Substitutions in a minibinder against a PadR family regulator

The target is a PadR family transcriptional regulator from a Candidatus Bathyarchaeota archaeon.

Target sequence: MSGEERLVKATIRGLSRAIILWLLLGEGMSGYKLTKEMRRITGQPYTPGVIYPLLYELEEKRLIIGEWMQKGRRKLKHYSITDEGRKVLNNIRGALEKPIKDLLMDLIE

Starting binder sequence: SDEEEGERLFEELMRVLIQIKKAKEEFRRTGDPALEERIKALKRRYREIADELMKKMDALGIWIKLLFLKYFQ

The two are predicted to dock like this:
């Protein structure tokens, strides 16, 4: 893996918490579905071993809430974003608007 | 939908970006003044699409897509 590839992966991983909040803004989902969506969106090999610690952290900070739900004969932990999580995500989105605009314009200079 | 429109706008933005890069490379080789005017027109089109894209697609979503594009450049 090249140094550039490693830096890109590290940057995407640094944004993982924001991406999780963003996904949960659209709809609540299980950790399993969230892992699949993170892999699809980022193209990175997210595993449960990477995702669940992040979910635990976000839950501890009350940015998401996990509720056990009955699915057939098994229980499934379903995560949803809280009002505080929405506020944090909106702050992150606002902070990204100018850098994204600047980046887009820089690409044609 | 806004999501489908945003995806289409992002794809068009990337196509115009490629055209700009190609025109710049050709201008560097030839010095043709007509290419300079073409590049200006392409940049105007690019900025228009970028402005519309930012209205239709979430900033975080755009950022993720650009990171993948940058990775392959």
């Amino acid at each position: 893996m090249s140094g550039e590839e490693r830096l890109v992966k590290a940057t995407i991983r640094g944004l993982s918490r924001a991406i999780i909040l963003w996904l949960l803004l659209g709809e609540g989902m299980s950790g399993y579905k969230l892992t699949k969506e993170m892999r699809r969106i980022t193209g990175q090999p997210y595993t449960p071993g990477v995702i669940y610690p992040l979910l635990y952290e976000l839950e501890e900070k009350r940015l998401i809430i996990g509720e056990w739900m009955q699915k057939g004969r098994r229980k499934l932990k379903h995560y949803s974003i809280t009002d505080e999580g929405r506020k944090v995500l909106n702050n992150i989105r606002g902070a990204l608007e100018k850098p994204i605009k600047d980046l887009l314009m820089d690409l044609i200079e | 939908s806004d999501e489908e429109e945003g995806e289409r706008l992002f794809e068009e933005l990337m196509r115009v970006l490629i055209q700009i890069k190609k025109a710049k490379e050709e201008f560097r080789r030839t010095g043709d003044p007509a290419l300079e005017e073409r590049i200006k027109a392409l940049k105007r089109r690019y900025r228009e699409i970028a402005d519309e894209l930012m209205k239709k697609m979430d900033a975080l979503g755009i950022w993720i897509k650009l990171l993948f594009l940058k990775y392959f450049q």

Every structure and change in binding described here is a computed prediction, not a measurement.

The first mutant changes the binder's leucine 69 to phenylalanine, and predicted affinity is essentially unchanged. Neither side chain at this position in helix 3 makes steady contact with the target, so the starting design remains the parent sequence.

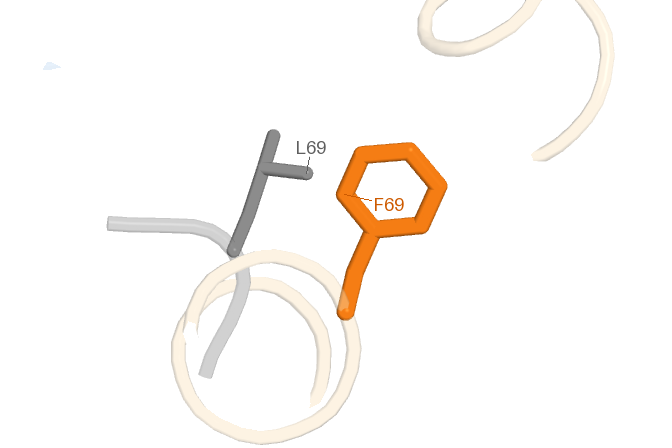
Leucine 69 to phenylalanine, with no target residue near enough to draw; close-ups show old side chains in gray, new ones in orange and target residues in blue. Each close-up shows one of several predicted models, with close polar atoms joined by dashes; the text follows the consensus of the predictions, so the two can differ.

Lysine 21 to isoleucine with tyrosine 46 to phenylalanine gives weaker predicted binding. Position 21 stays off the interface. In helix 2, the binder's Tyr46 packs against the target's Leu104 and Ile108 and hydrogen-bonds to the Leu104 backbone. Phenylalanine keeps the packing and adds Met105, but has no hydroxyl for that bond, which is the likeliest cost. The pair is dropped.

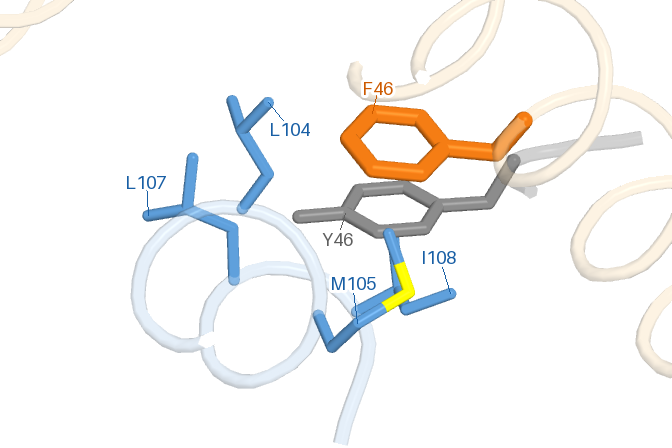
Tyrosine 46 to phenylalanine, beside the target's Leu104, Met105 and Ile108.

The next mutant combines lysine 43 to glutamate, tyrosine 46 to phenylalanine, methionine 54 to tyrosine and alanine 59 to proline. Predicted affinity is far lower, and the binder cannot be placed reliably. The original side chains all touch the target, along its helix from Glu97 to Ile108, so no one substitution can be blamed.

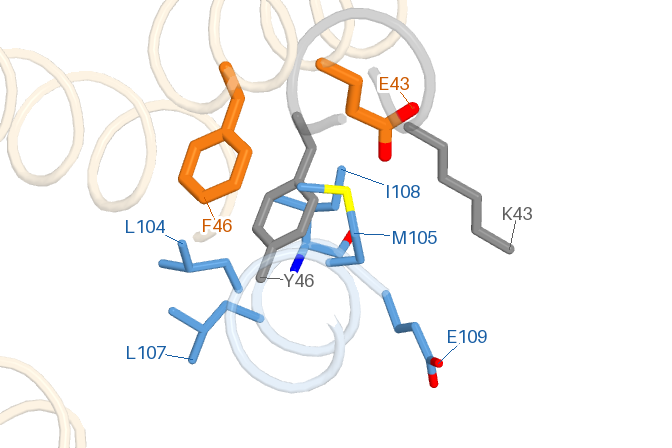
Tyrosine 46 to phenylalanine and lysine 43 to glutamate, near the target's Leu104, Ile108 and Glu109.

With lysine 43 to proline and aspartate 58 to asparagine, predicted binding is much weaker, and the modelled complex is uncertain. The binder's Asp58, in the loop before helix 3, forms a salt bridge with the target's Arg93 and a hydrogen bond with Trp22. Asparagine lacks the charge for the bridge, while proline may distort helix 2 where it meets the target's Ile108.

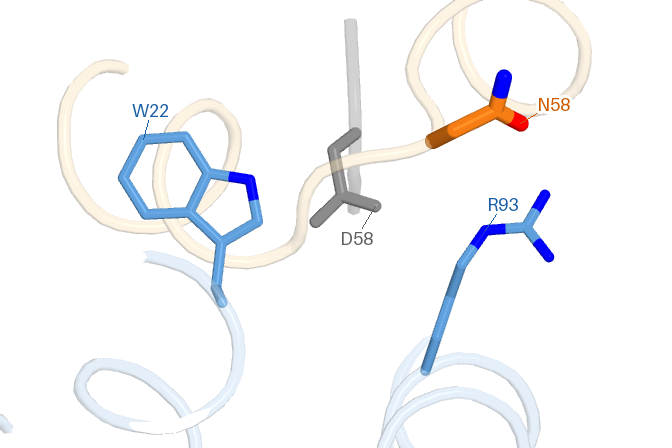
Aspartate 58 to asparagine, with the target's Trp22 and Arg93.

Glycine 61 to lysine with tryptophan 63 to leucine raises predicted affinity. Both sit early in helix 3. Glycine only grazes the target's Trp22, whereas lysine lays its side chain against the ring and may also steady the helix. Leucine keeps tryptophan's contacts with the target's Leu15 and Ile100, giving up Thr11. The credit cannot be divided, and this mutant becomes the parent sequence.

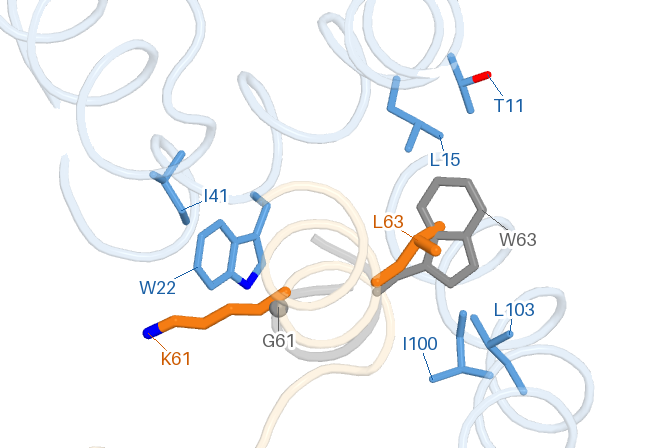
Tryptophan 63 to leucine and glycine 61 to lysine, with the target's Thr11, Leu15, Trp22 and Ile100.

Alanine 50 to valine with leucine 63 to phenylalanine leaves predicted binding about where it was. Valine in helix 2 firms up a marginal contact with the target's Leu104 and Met105, and phenylalanine extends to its Thr11 and Leu103. Both seem tolerated, but the extra contact brings no clear gain and neither is kept.

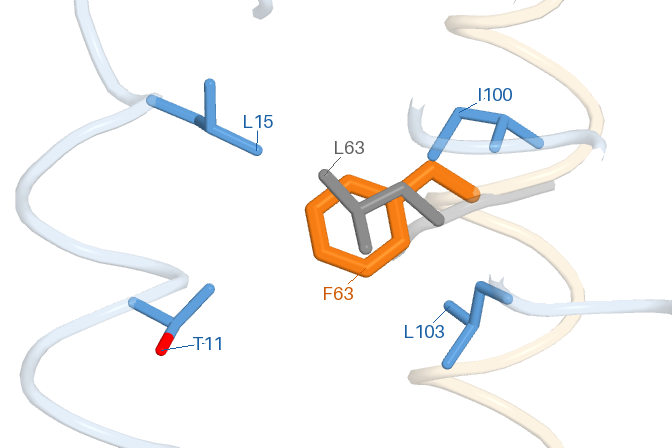
Leucine 63 to phenylalanine, among the target's Thr11, Leu15, Ile100 and Leu103.

When arginine 47 to tyrosine accompanies alanine 50 to valine, predicted affinity again holds level. Tyrosine retains arginine's contact with the target's Ile108 and adds Met105. Valine reaches the target's Lys101, but the binder's Met54 loses touch with it, so some contact may simply be redistributed. The parent sequence stands.

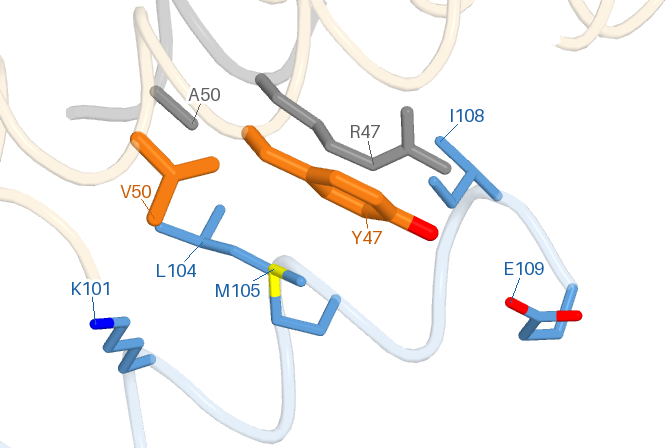
Alanine 50 to valine and arginine 47 to tyrosine, facing the target's Lys101, Leu104, Met105 and Ile108.

Aspartate 58 to proline, leucine 63 to glycine, leucine 66 to isoleucine and phenylalanine 68 to alanine together weaken predicted binding. Each gives something up. Proline loses the salt bridge to the target's Arg93, glycine leaves Leu15 and hardly reaches Ile100, isoleucine keeps Leu104 but not Leu103, and alanine withdraws from Thr42 and Gly43. These losses probably add up.

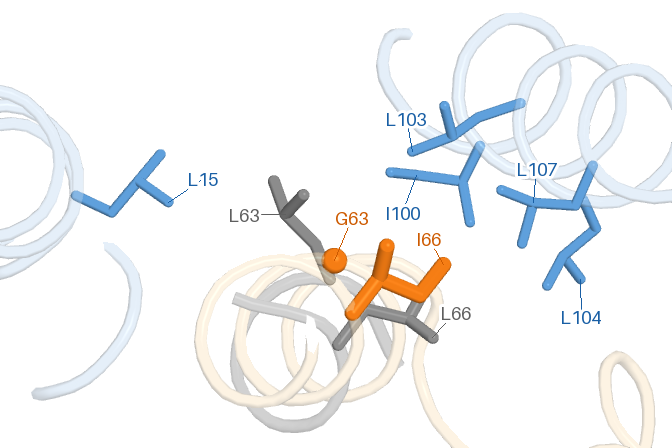
Leucine 66 to isoleucine and leucine 63 to glycine, with the target's Leu15, Ile100, Leu103 and Leu104.

For tyrosine 46 to leucine, aspartate 58 to isoleucine, leucine 60 to valine and tyrosine 71 to threonine, predicted affinity falls steeply, and no dependable binding mode emerges. The groups that bond to the target's Leu104 backbone and Arg93 are both gone. Shorter side chains also replace the binder's Leu60, which nestles among the target's Ala18, Trp22 and Leu96, and Tyr71, which rests on its Val8.

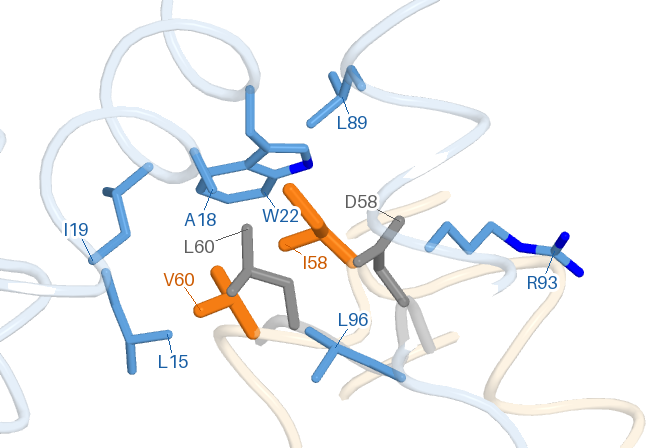
Leucine 60 to valine and aspartate 58 to isoleucine, near the target's Ala18, Trp22, Arg93 and Leu96.

Alanine 59 to proline with lysine 70 to leucine strengthens predicted binding. Alanine touches the target's Leu96, Glu97 and Ile100, proline meets Arg93 instead, and position 70 makes no steady contact either way. The contacts do not explain the gain. Proline often suits the first turn of a helix, so it may brace the start of helix 3. Both substitutions enter the parent sequence.

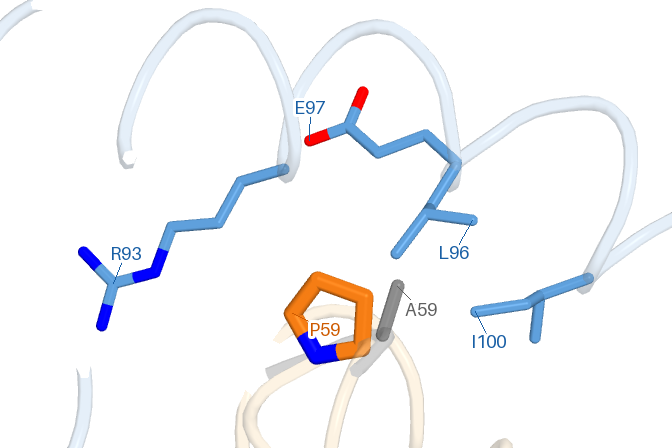
Alanine 59 to proline, with the target's Arg93, Leu96, Glu97 and Ile100.

Next come glutamate 48 to arginine, isoleucine 64 to valine, phenylalanine 68 to asparagine and leucine 69 to phenylalanine, and predicted affinity is higher. Positions 48 and 69 remain clear of the target. Valine keeps the target's Thr42 but releases Ile19, and asparagine trades phenylalanine's packing for a hydrogen bond to the Thr42 backbone. The binder's Leu13 and Leu66 also gain contacts with the target's Leu104 and Leu107, respectively. The new bond is a plausible contributor, though not isolated, and all four substitutions are carried forward.

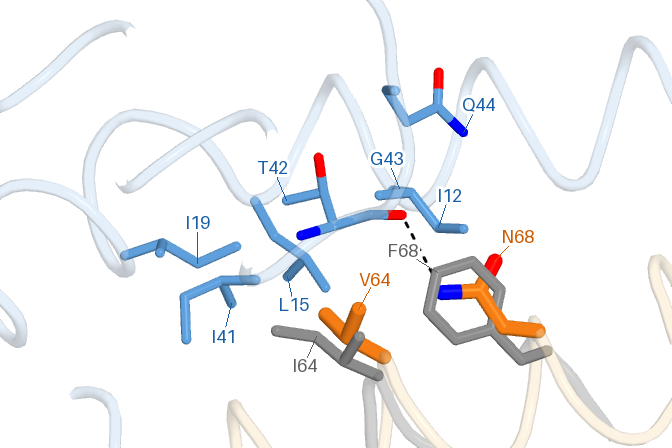
Isoleucine 64 to valine and phenylalanine 68 to asparagine, beside the target's Ile19, Thr42 and Gly43.

Leucine 60 to histidine, on its own, lowers predicted affinity. Leucine lies between the target's Ala18 and Leu96. Histidine keeps Ala18 and picks up Ile19 and Trp22, but loses Leu96. A polar ring probably suits this hydrophobic pocket poorly, even though it finds new neighbours, so leucine stays.

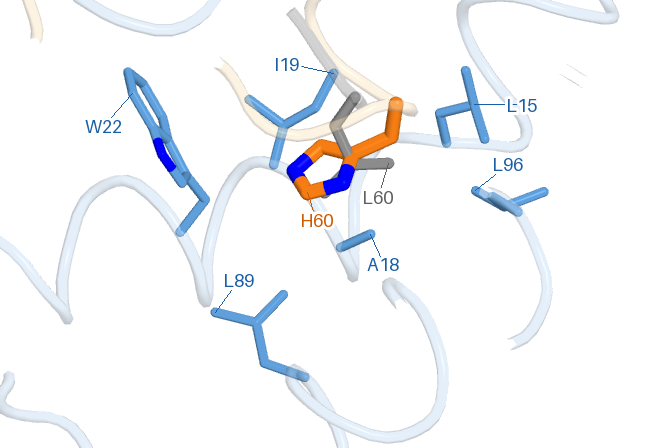
Leucine 60 to histidine, among the target's Ala18, Ile19, Trp22 and Leu96.

Leucine 17 to arginine, alanine 50 to tyrosine, leucine 67 to phenylalanine and phenylalanine 72 to isoleucine make predicted binding weaker. Arginine brings a charge to the target's Leu107 and Ile108. Tyrosine packs on the target's Lys101, Leu104 and Met105, but the salt bridge from the binder's Asp51 to Lys101 disappears, perhaps crowded out. Late in helix 3, Phe67 exchanges the target's Val8 for Thr11, and Ile72 loses its hold on Glu5, Val8 and Lys9. Any of these could contribute.

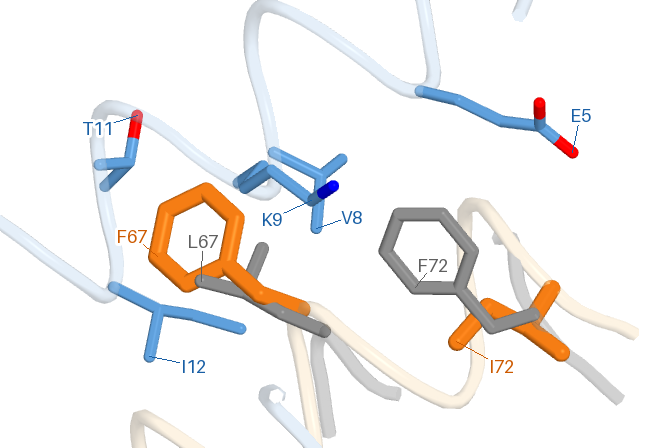
Leucine 67 to phenylalanine and phenylalanine 72 to isoleucine, along the target's Glu5, Val8, Lys9, Thr11 and Ile12.

With leucine 13 to alanine, aspartate 51 to asparagine, aspartate 58 to valine and valine 64 to alanine, predicted affinity is much lower and the binder's position becomes doubtful. The charges that pair with the target's Lys101 and Arg93 are removed together, and the side chains against its Leu104 and Thr42 are trimmed. Losing the salt bridges may well matter most, but this mutant cannot show that.

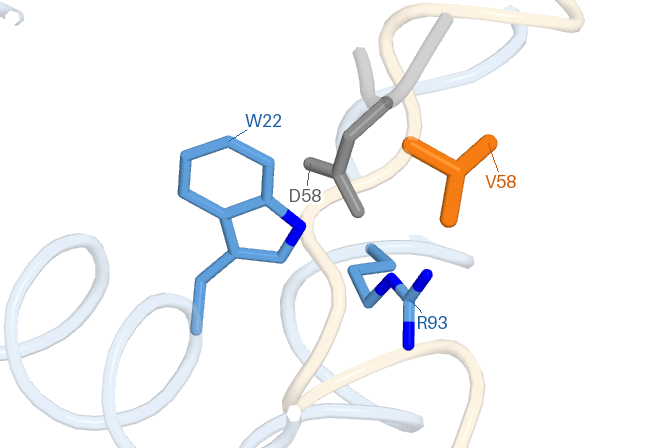
Aspartate 58 to valine, overlaid on the earlier design's pose, with the target's Trp22 and Arg93.

Lysine 61 to arginine with isoleucine 62 to threonine makes little difference to predicted binding. Arginine stays on the target's Trp22 and adds packing and a backbone hydrogen bond at Ile41, but comes near the like charge of Arg40. Threonine still touches the target's Ile100, with less hydrophobic surface to offer. Gains and costs may cancel, and the parent sequence is retained.

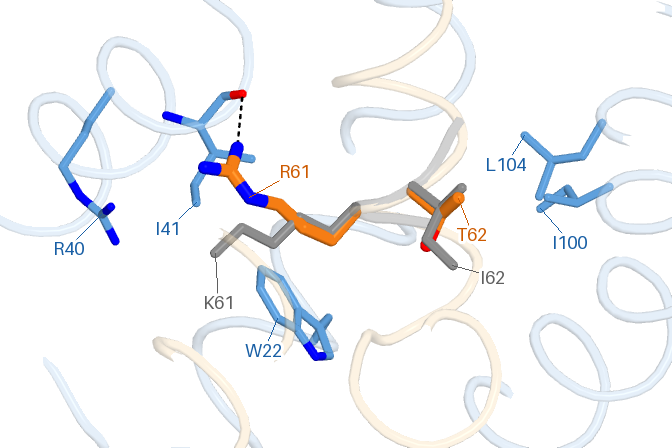
Lysine 61 to arginine and isoleucine 62 to threonine, with the target's Trp22, Arg40, Ile41 and Ile100.

Lysine 61 to methionine alone gives stronger predicted binding. Where lysine packs only on the target's Trp22, methionine also engages Ile19 and Ile41. A long, uncharged side chain appears to fit this hydrophobic patch while avoiding repulsion from the target's Arg40. Nearby, the binder's Pro59 gains contacts with the target's Glu97 and Ile100. This mutant is the new parent sequence.

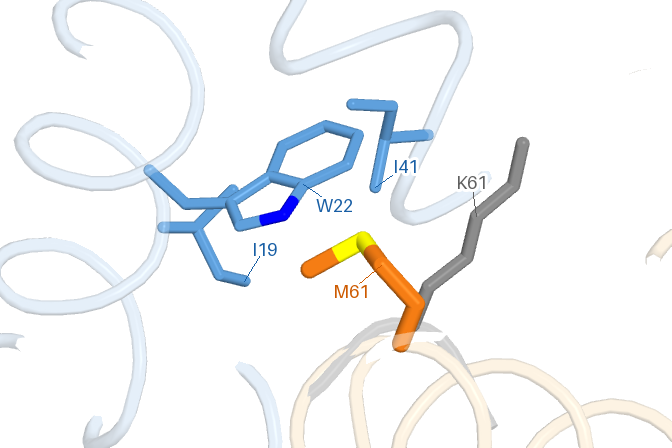
Lysine 61 to methionine, against the target's Ile19, Trp22 and Ile41.

Lysine 24 to isoleucine, methionine 54 to phenylalanine, methionine 61 to glutamate and phenylalanine 72 to valine result in lower predicted affinity. Isoleucine in helix 1 cannot replace lysine's hydrogen bonds to the backbone of the target's Ile108 and Glu109. Glutamate gives up the target's Ile19 and Ile41, and valine loses Glu5. Phenylalanine adds the target's Ile100 and Leu104, but the binder's Asp51 no longer bridges to Lys101. The losses seem to outweigh the added packing.

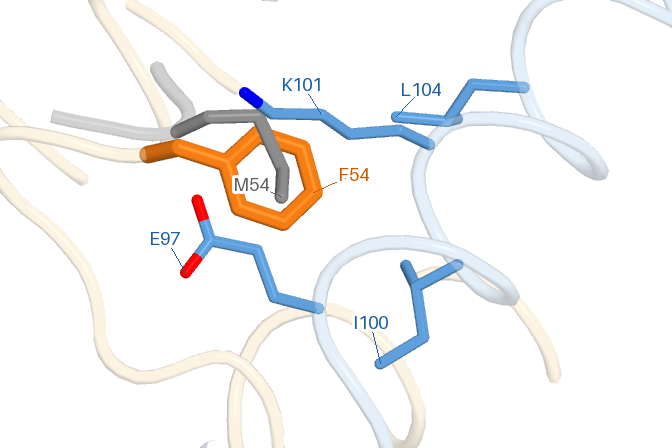
Methionine 54 to phenylalanine, with the target's Glu97, Ile100, Lys101 and Leu104.

The best design is therefore the mutant that introduced Met61. It differs from the start at Arg48, Pro59, Met61, Leu63, Val64, Asn68, Phe69 and Leu70, and its predicted binding is far stronger, with a confidently modelled interface.

Final binder sequence: SDEEEGERLFEELMRVLIQIKKAKEEFRRTGDPALEERIKALKRRYRRIADELMKKMDPLMILVKLLNFLYFQ

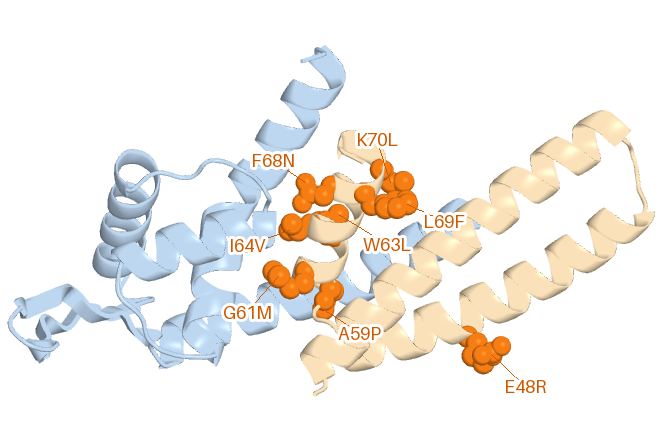
The final complex, with the target pale blue, the binder pale orange and side chains that differ from the start as orange spheres.

For this target, the predictions favor a hydrophobic face on helix 3. Single substitutions give the clearest evidence: Leu60 is preferred over histidine between the target's Ala18 and Leu96, and Met61 over lysine against its Ile19, Trp22 and Ile41. Leucine or phenylalanine serves at binder position 63, against the target's Leu15 and Ile100. The binder's Pro59 opens this helix, and its Leu67, Tyr71 and Phe72 gather around the target's Val8, while Leu13, Leu17 and Ile20 of helix 1 meet the target's Leu104, Leu107 and Ile108.

Around that core, the predictions favor polar anchors, although these were only changed in combinations. The binder's Asp58 and Asp51 pair with the target's Arg93 and Lys101, and its Tyr46, Lys24 and Asn68 hydrogen-bond to the target backbone at Leu104, at Ile108 and Glu109, and at Thr42. The predictions argue against removing these groups, putting polar side chains into the core, or shrinking Phe72. Extra bulk on helix 2 brings no predicted gain, and touching more of the target is not enough in itself.